The target is a pentraxin family protein from a teleost fish. Its site spans strands, loops and a helical stretch, and the binder is a nanobody, numbered sequentially along its chain. All structures and binding changes here are predictions, not measurements.

Target: MRSRRIFSSVTPDLPLSLSSFTVCLWAKPVSVSNRTVLFSYGTKRNPYEIQLLLSGTRALFTVGGEAHLVEARGVVKGGGVWTHLCGAWSSEQGIASLWADGHRVAYTPGVAEGHMLPDGGSLQLGQEKNDGGMPGFEGGFDAKLAFAGKMTGVNMWDRVLTEEEISQLALQDGEGCEQRGNVVGWGLTEIVPHGGAQFIN

Starting nanobody: QVQLQESGGGLVQPGGSLRLSCAASGDVSKINLVGWYRQSPGKQRELVATISSSGGTNHVYSVKGRFTISRENAKNAWYLQMNSLKPEDTGVYYCHAAYGFREGSWGQGTQVTVSS

Backbone model:
């Protein structure tokens, strides 16, 4: 039985008042499942400001609300296999992109165009906040959306990374593979595991 | 463990061509991404081109249109076709295979020298 409390909370190094960002991570799910959340950011006003999630072999990326979904099919190889994933977004023209194993697999303009991400929300790995409409409700989540597996190398920047930068992250070549995000830097930013969650340094 | 073996380097005149090969053995089914790198004299190693397990490719601007990365799944081999070679392409070329977080392998490198 999957625990409803397995997740990690993240205290970002910079405010999330952002007009652009890139988030990257490595994920190794136990098995493919319906819908599971890898990275989420939400506020009381909008619980779906950022989501990066898996559904079967698909990767899904949302910015600014559930109506703004970017999808790439066949990018997750299956349970027990690592995949490197990035979601990038810029408010100008609302350009959202998804990247798998160092290559762009989706590109969608008009995603939350003109939106400014608000600071003051909850940033979590492996879980979304399941009721952003309840003031002061912490640790709320939906067990059907909980990620089961391993996750590591989580980084977030306040800019859109280039194709070369994302390729170098996925290659982990020793010279570019340890670049850390300025909003969330793996191995530097405070990440608190809950309910048996693990991070791999 | 993945082991990589490069071949195909050598001496070539400006404007010439070479084809580098990278053959993999071991647990090759886990490979996510392969990159070709080069290290020119006095410089740091730099990425040249990448190819993913799904076949997506990228080339850095300085080689775009001249170099092509490719792969042959049946042989667990990757190639870098290098055309219109210039003296500034001189260096040691390495292949690198990534197969998980902080998990990857390097080949030993093959020398490419572009000189008249």
């Amino acid at each position: 039985m999957r625990s409803r409390r397995i997740f990690s909370s993240v205290t970002p190094d910079l405010p999330l008042s952002l007009s652009s960002f890139t988030v990257c991570l490595w994920a190794k799910p136990v098995s493919v499942s319906n819908r599971t959340v890898l990275f989420s950011y939400g506020t009381k006003r909008n619980p779906y400001e950022i989501q990066l999630l898996l559904s079967g072999t698909r990767a899904l990326f949302t910015v600014g609300g559930e109506a703004h979904l970017v999808e790439a099919r066949g990018v997750v190889k299956g349970g027990g296999v690592w995949t490197h994933l990035c979601g990038a977004w810029s408010s100008e023209q609302g350009i959202a992109s998804l990247w798998a194993d160092g290559h762009r697999v989706a590109y969608t303009p008009g995603v939350a165009e003109g939106h400014m991400l608000p600071d003051g929300g909850s940033l979590q790995l492996g879980q979304e906040k399941n009721d952003g409409g309840m003031p002061g409700f912490e640790g709320g989540f939906d067990a059907k959306l909980a990620f089961a597996g391993k996750m590591t190398g989580v980084n977030m920047w306040d800019r859109v990374l280039t194709e070369e930068e994302i390729s170098q992250l996925a290659l982990q070549d020793g010279e570019g593979c340890e670049q850390r995000g300025n909003v969330v830097g793996w191995g530097l930013t405070e990440i608190v595991p809950h309910g048996g969650a693990q991070f791999i340094n | 463990q993945v082991q990589l073996q490069e071949s195909g380097g050598g001496l070539v005149q400006p404007g010439g061509s070479l084809r580098l090969s990278c053959a993999a053995s071991g647990d090759v089914s886990k490979i996510n991404l392969v990159g070709w790198y080069r290290q020119s004299p006095g410089k740091q190693r730099e990425l040249v081109a990448t190819i993913s397990s799904s076949g997506g490719t990228n080339h850095v601007y300085s080689v775009k249109g001249r170099f092509t990365i490719s792969r042959e799944n049946a042989k667990n081999a990757w190639y870098l076709q290098m055309n219109s070679l210039k003296p500034e392409d001189t260096g040691v070329y390495y292949c690198h295979a990534a197969y998980g977080f902080r998990e990857g392998s390097w080949g030993q490198g093959t020398q490419v020298t572009v000189s008249s």

Are N32W in CDR1 and T50L in CDR2 good or bad for binding?

Result: Very bad, by prediction. Binder Asn32 hydrogen-bonds to the target's Trp82 backbone and touches its Asp101, while binder Thr50 rests on target Leu171. The candidate has no reliable pose; either larger side chain may crowd the interface.

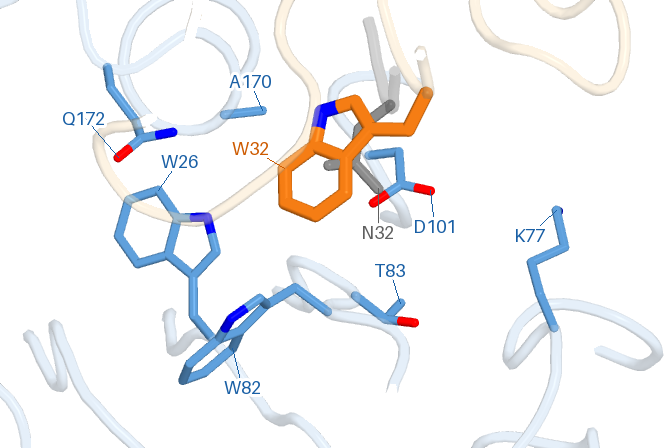
N32W near target Trp82 and Asp101, with the old side chain gray, the new one orange and target residues blue. In every panel, a dashed line is a polar contact in that particular model; the text goes by what most predictions agree on, which may be fewer bonds.

Does L33Y in CDR1 make the association less stable?

Result: Yes, the predicted association is far less stable. Binder Leu33 lies against the target's Ala170 and Leu171. With tyrosine, no convincing pose emerges, suggesting that this hydrophobic patch cannot accommodate a long, polar-tipped ring.

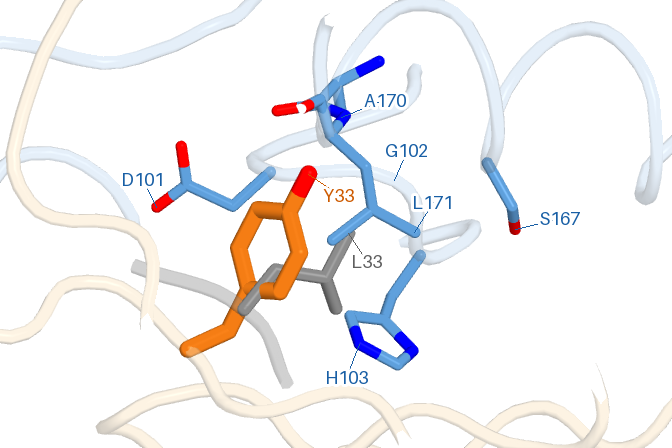
L33Y near target Ala170 and Leu171.

Are V34L in CDR1 and R102F in CDR3 a help, a hindrance or neither?

Result: A major predicted hindrance, leaving the pose uncertain. Binder Val34 only grazes target Leu171, while binder Arg102 hydrogen-bonds with target Gln172 and Asn201. Removing its positive charge near target Arg180 evidently does not rescue the pair.

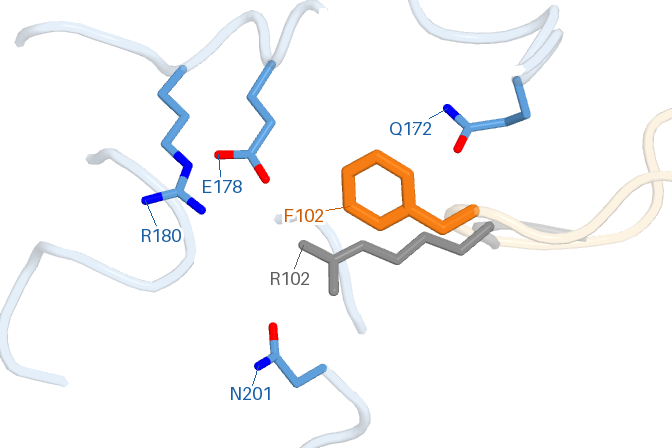
R102F near target Gln172, Arg180 and Asn201.

How does a candidate with N32K and, in CDR2, G56S fare against the working design?

Result: About equally, by prediction, so neither mutation is kept. Binder Lys32 retains the bond to target Trp82 and adds a salt bridge to target Asp101. However, binder residues 56 and 58 lose hydrogen bonds to target His103, which may offset that gain.

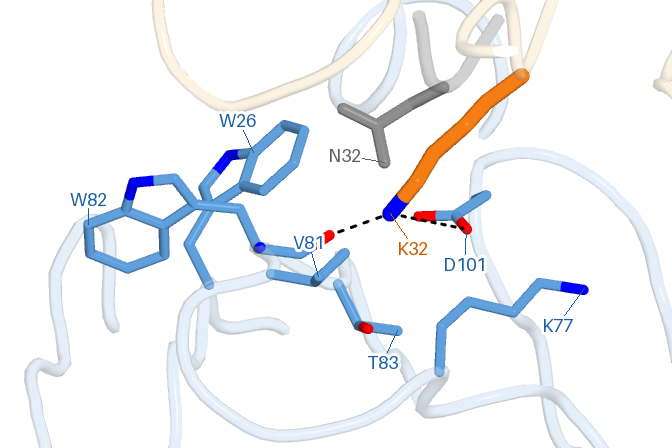
N32K near target Trp82 and Asp101.

If S52D in CDR2 and F101L in CDR3 were the only differences, would binding remain the same?

Result: No, predicted binding falls steeply, with no dependable pose. Binder Ser52 adjoins target His103, and binder Phe101 covers target Trp26 and Thr152. An acid near the target's Asp101 could be repelled, and leucine lacks the ring's broad surface.

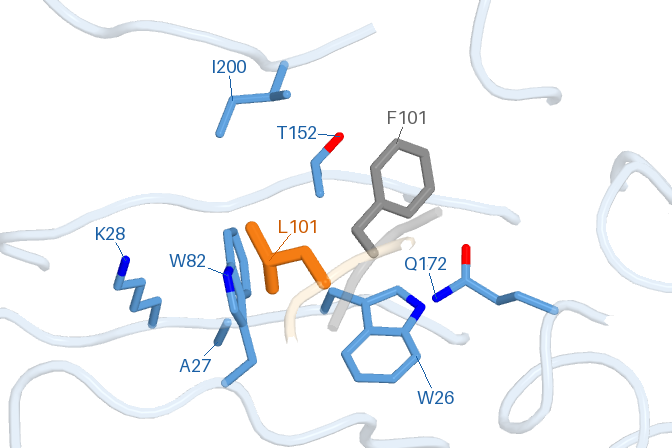
F101L laid onto the earlier pose, near target Trp26 and Thr152.

How do N58S in CDR2 and F101Y look for binding?

Result: Promising: predicted binding improves, and both enter the working design. Binder Tyr101 keeps the ring's contacts and also reaches target Gln172. Binder Ser58 gives up asparagine's hydrogen bonds to target Gly102, His103, Glu163 and Ser167. Tyrosine seems the likelier benefit, though the pair cannot establish this.

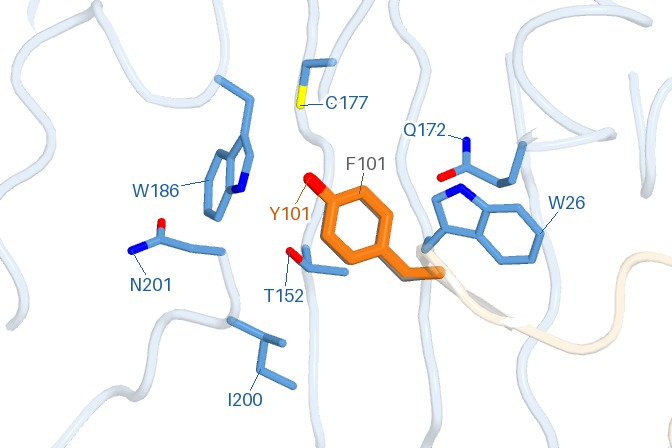
F101Y near target Trp26, Thr152 and Gln172.

Are H96V and Y101T, both in CDR3, good or bad for binding?

Result: Very bad in the model. Binder Val96 loses histidine's hydrogen bond to the target's Leu171 backbone and its contact with Asp173. Binder Thr101 still touches target Trp26 but no longer Gln172 or Asn201. Both smaller side chains probably leave surface uncovered.

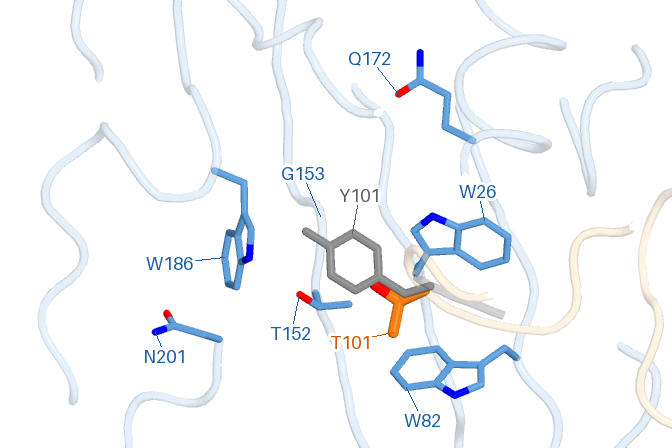
Y101T near target Trp26, Trp82 and Thr152.

Do S52T and, in CDR3, E103K make the association less stable?

Result: No, it is predicted to become more stable, and both are kept. Binder Thr52 sits against target His103, which serine by now only brushes. Binder Lys103 makes little contact, but framework Arg45 gains a salt bridge to target Glu175. Closer packing or added positive charge near this acidic loop could be responsible.

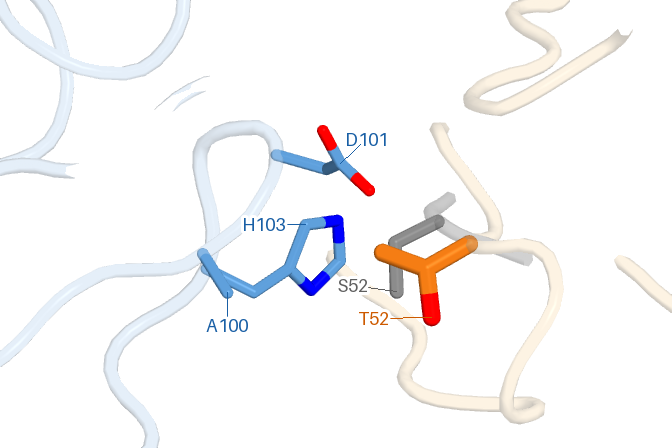
S52T near target Asp101 and His103.

What is the verdict on S53N in CDR2 with G104D in CDR3?

Result: A severe predicted hindrance, with no trustworthy pose. Binder Ser53 only skims target Lys77, but binder Gly104 forms a backbone-to-backbone hydrogen bond with target Gln172. Aspartate might disturb this close approach or repel target Asp173.

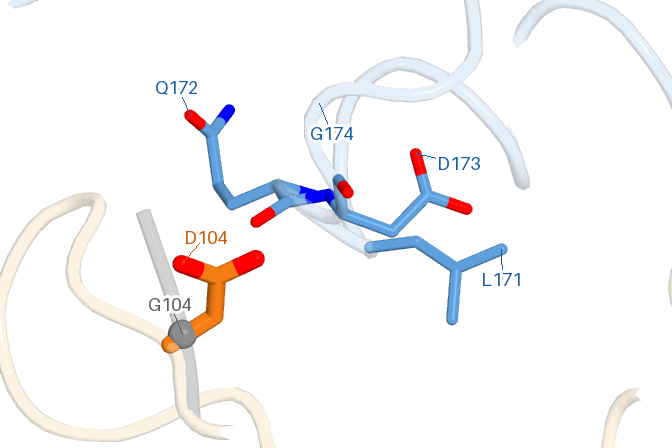
G104D laid onto the earlier pose, near target Gln172 and Asp173.

How does the S58N candidate fare against the working design?

Result: It fares better by prediction, and the mutation is kept. Binder Ser58 scarcely reaches target His103 and Glu163, whereas the restored asparagine lies against His103. Its original hydrogen bonds do not reappear, so the benefit plausibly comes from its longer reach.

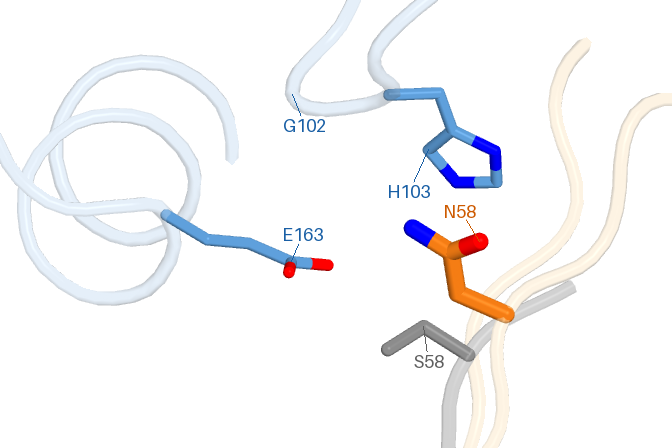
S58N near target His103 and Glu163.

With N32G and Y101F as the only differences, would binding remain the same?

Result: No, it is expected to drop sharply. Binder Gly32 loses the hydrogen bond that asparagine now makes to target Asp101. Binder Phe101 touches the same target residues as tyrosine, so suspicion falls on glycine, although the missing hydroxyl may also matter.

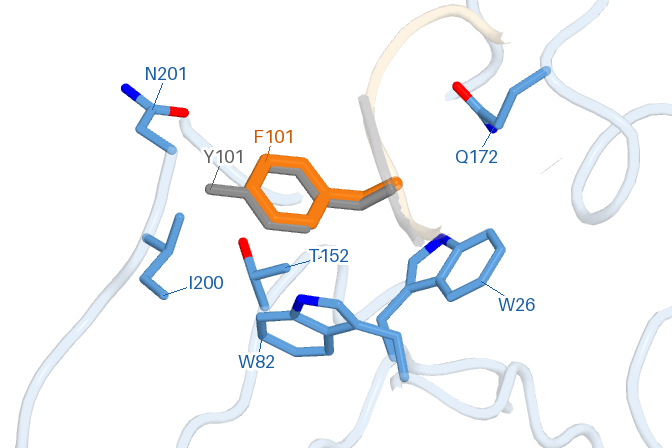
Y101F near target Trp26, Trp82, Thr152 and Ile200.

How does G100T in CDR3 look for binding?

Result: Very poor; predicted binding deteriorates and the pose is unresolved. Binder Gly100 has only slight contact with target Trp26, Trp82 and Gln172. A branched side chain may not fit, or the loop may need glycine's backbone freedom.

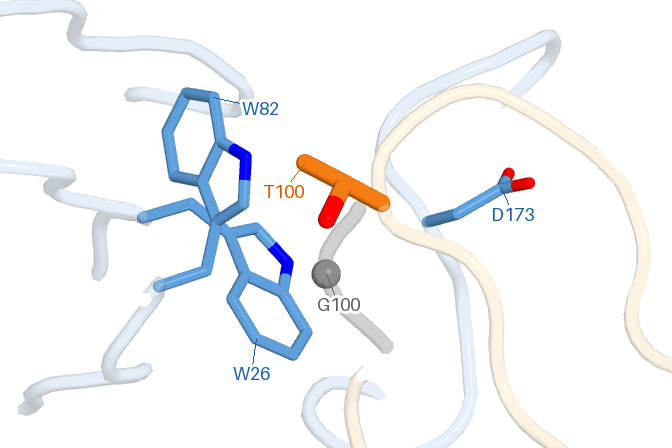
G100T near target Trp26 and Trp82.

Are G56K and R102M good or bad for binding?

Result: Bad, by prediction. Binder Lys56 reaches target Val105, where glycine only brushes His103, and binder Met102, like the arginine by now, makes little contact. Binder Gly104 and Trp106 lose their hydrogen bonds to the target's Gln172 and Asp173 backbone, probably outweighing the new contact.

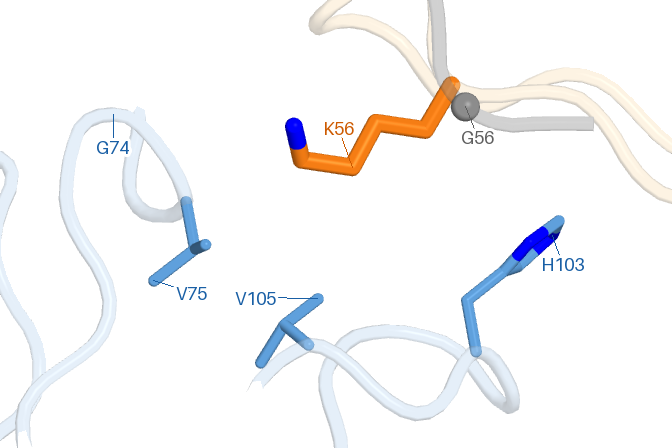
G56K near target His103 and Val105.

Do N32F and, in CDR3, A98V make the association less stable?

Result: Yes, much less stable in the model. Binder Phe32 adds contact with target Trp26 and Lys77 but cannot hydrogen-bond to Asp101, while binder Val98 presses against target Leu171. Despite new hydrogen bonds elsewhere, the binder's Arg45 salt bridge and Gly104 backbone bond disappear, suggesting that bulk shifts the fit.

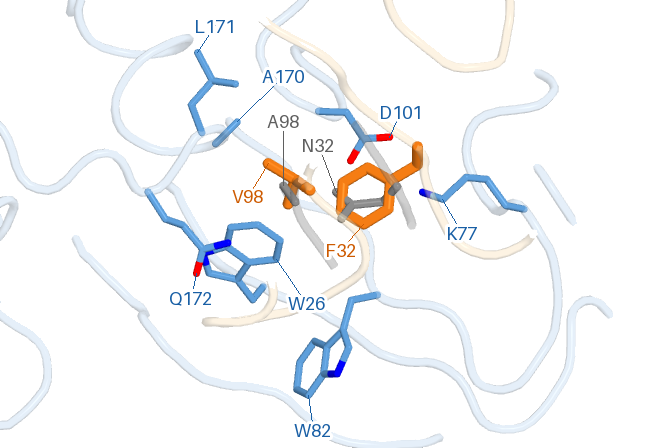
N32F and A98V near target Trp26, Lys77, Asp101 and Leu171.

Are S53Y and G104P a help, a hindrance or neither?

Result: A large predicted hindrance. Binder Tyr53 touches target Lys77, as serine now does. Binder Pro104 has no backbone NH to donate, and the bond to target Gln172 is lost, along with the binder's Arg45 salt bridge and Trp106 hydrogen bond. Proline is the likelier cause.

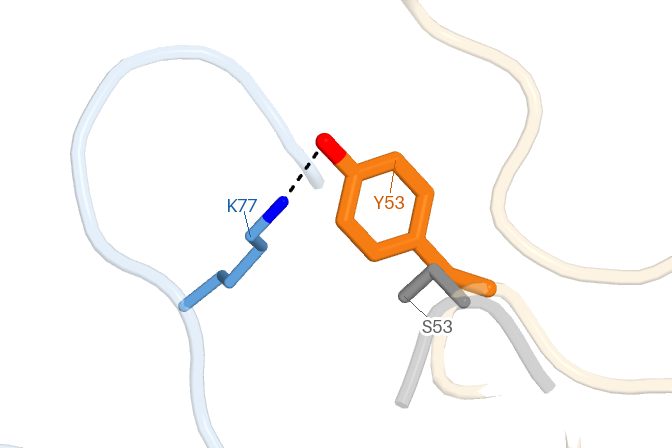
S53Y near target Lys77.

How does a candidate with N58T and G100Y fare against the working design?

Result: Far worse by prediction, without a credible pose. Threonine shortens the binder side chain that meets target His103, and tyrosine adds bulk at binder position 100. Both changes echo substitutions that are unfavorable in single comparisons.

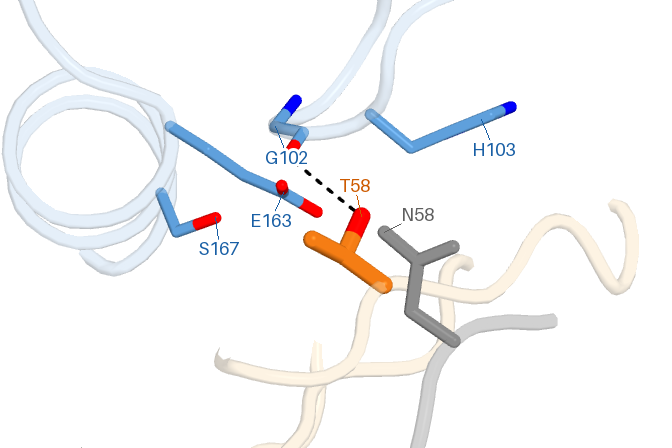
N58T near target His103 and Glu163.

With G56N and R102Y as the only differences, would binding remain the same?

Result: No, predicted binding decreases greatly. Binder Asn56 makes more contact with target His103 than glycine does, and binder Tyr102 grazes target Gln172 just as arginine does. These contacts do not explain the loss.

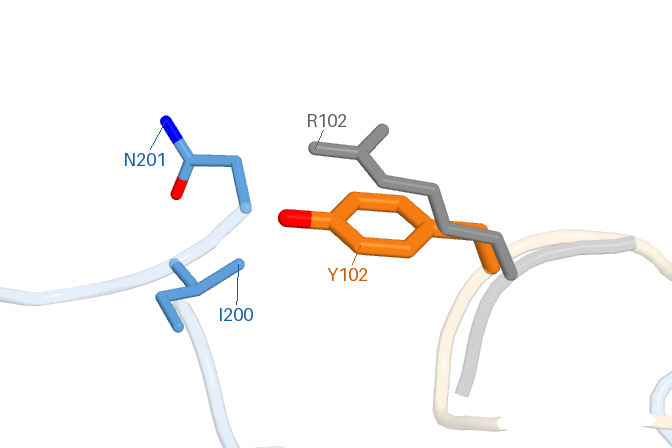
R102Y near target Ile200 and Asn201.

How do K30D and L33D, both in CDR1, look for binding?

Result: Very poor in the model, with no reliable pose. Binder Lys30 only skirts the target's Gly79 to Val81 loop, but binder Leu33 nestles against target Asp101, Ala170 and Leu171. Aspartate there would probably bury a charge beside another acid.

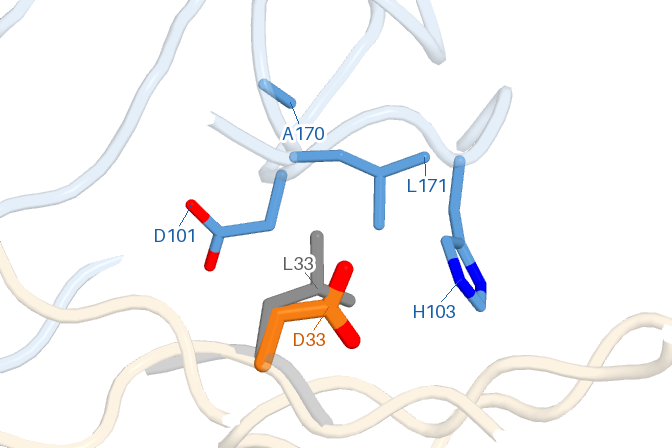
L33D laid onto the earlier pose, near target Asp101, Ala170 and Leu171.

The best design overall is the S58N candidate, which differs from the start by S52T, F101Y and E103K. It has a confidently modelled interface and is predicted to bind far better.

Final nanobody: QVQLQESGGGLVQPGGSLRLSCAASGDVSKINLVGWYRQSPGKQRELVATITSSGGTNHVYSVKGRFTISRENAKNAWYLQMNSLKPEDTGVYYCHAAYGYRKGSWGQGTQVTVSS

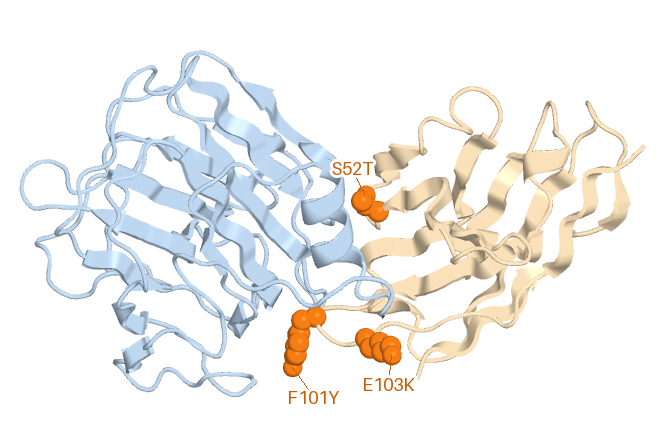
The final complex, with the target pale blue, the binder pale orange and side chains that differ from the start as orange spheres.

The predictions favor a binder with an aromatic ring at position 101, here tyrosine, over the target's Trp26, Trp82, Thr152 and Ile200. They favor leucine at binder position 33 against target Ala170 and Leu171, and a polar hydrogen-bond donor at position 32 facing target Asp101. Around target His103, modest polar side chains suit, namely the binder's Thr52 and Asn58. The target's acidic loop from Gln172 to Glu175 is held by the binder's His96, the Gly104 backbone and framework Tyr37, Arg45 and Trp106, although those framework residues are never mutated here.

The predictions disfavor replacing binder Gly100 or Gly104, putting large rings at positions 32 or 33, shrinking positions 96 or 101, and adding acids near the target's own. Replacing binder Arg102 also accompanies losses, for unclear reasons. Most of these cautions come from paired mutations; the clearest single comparisons favor Leu33, Asn58 and Gly100 in the binder.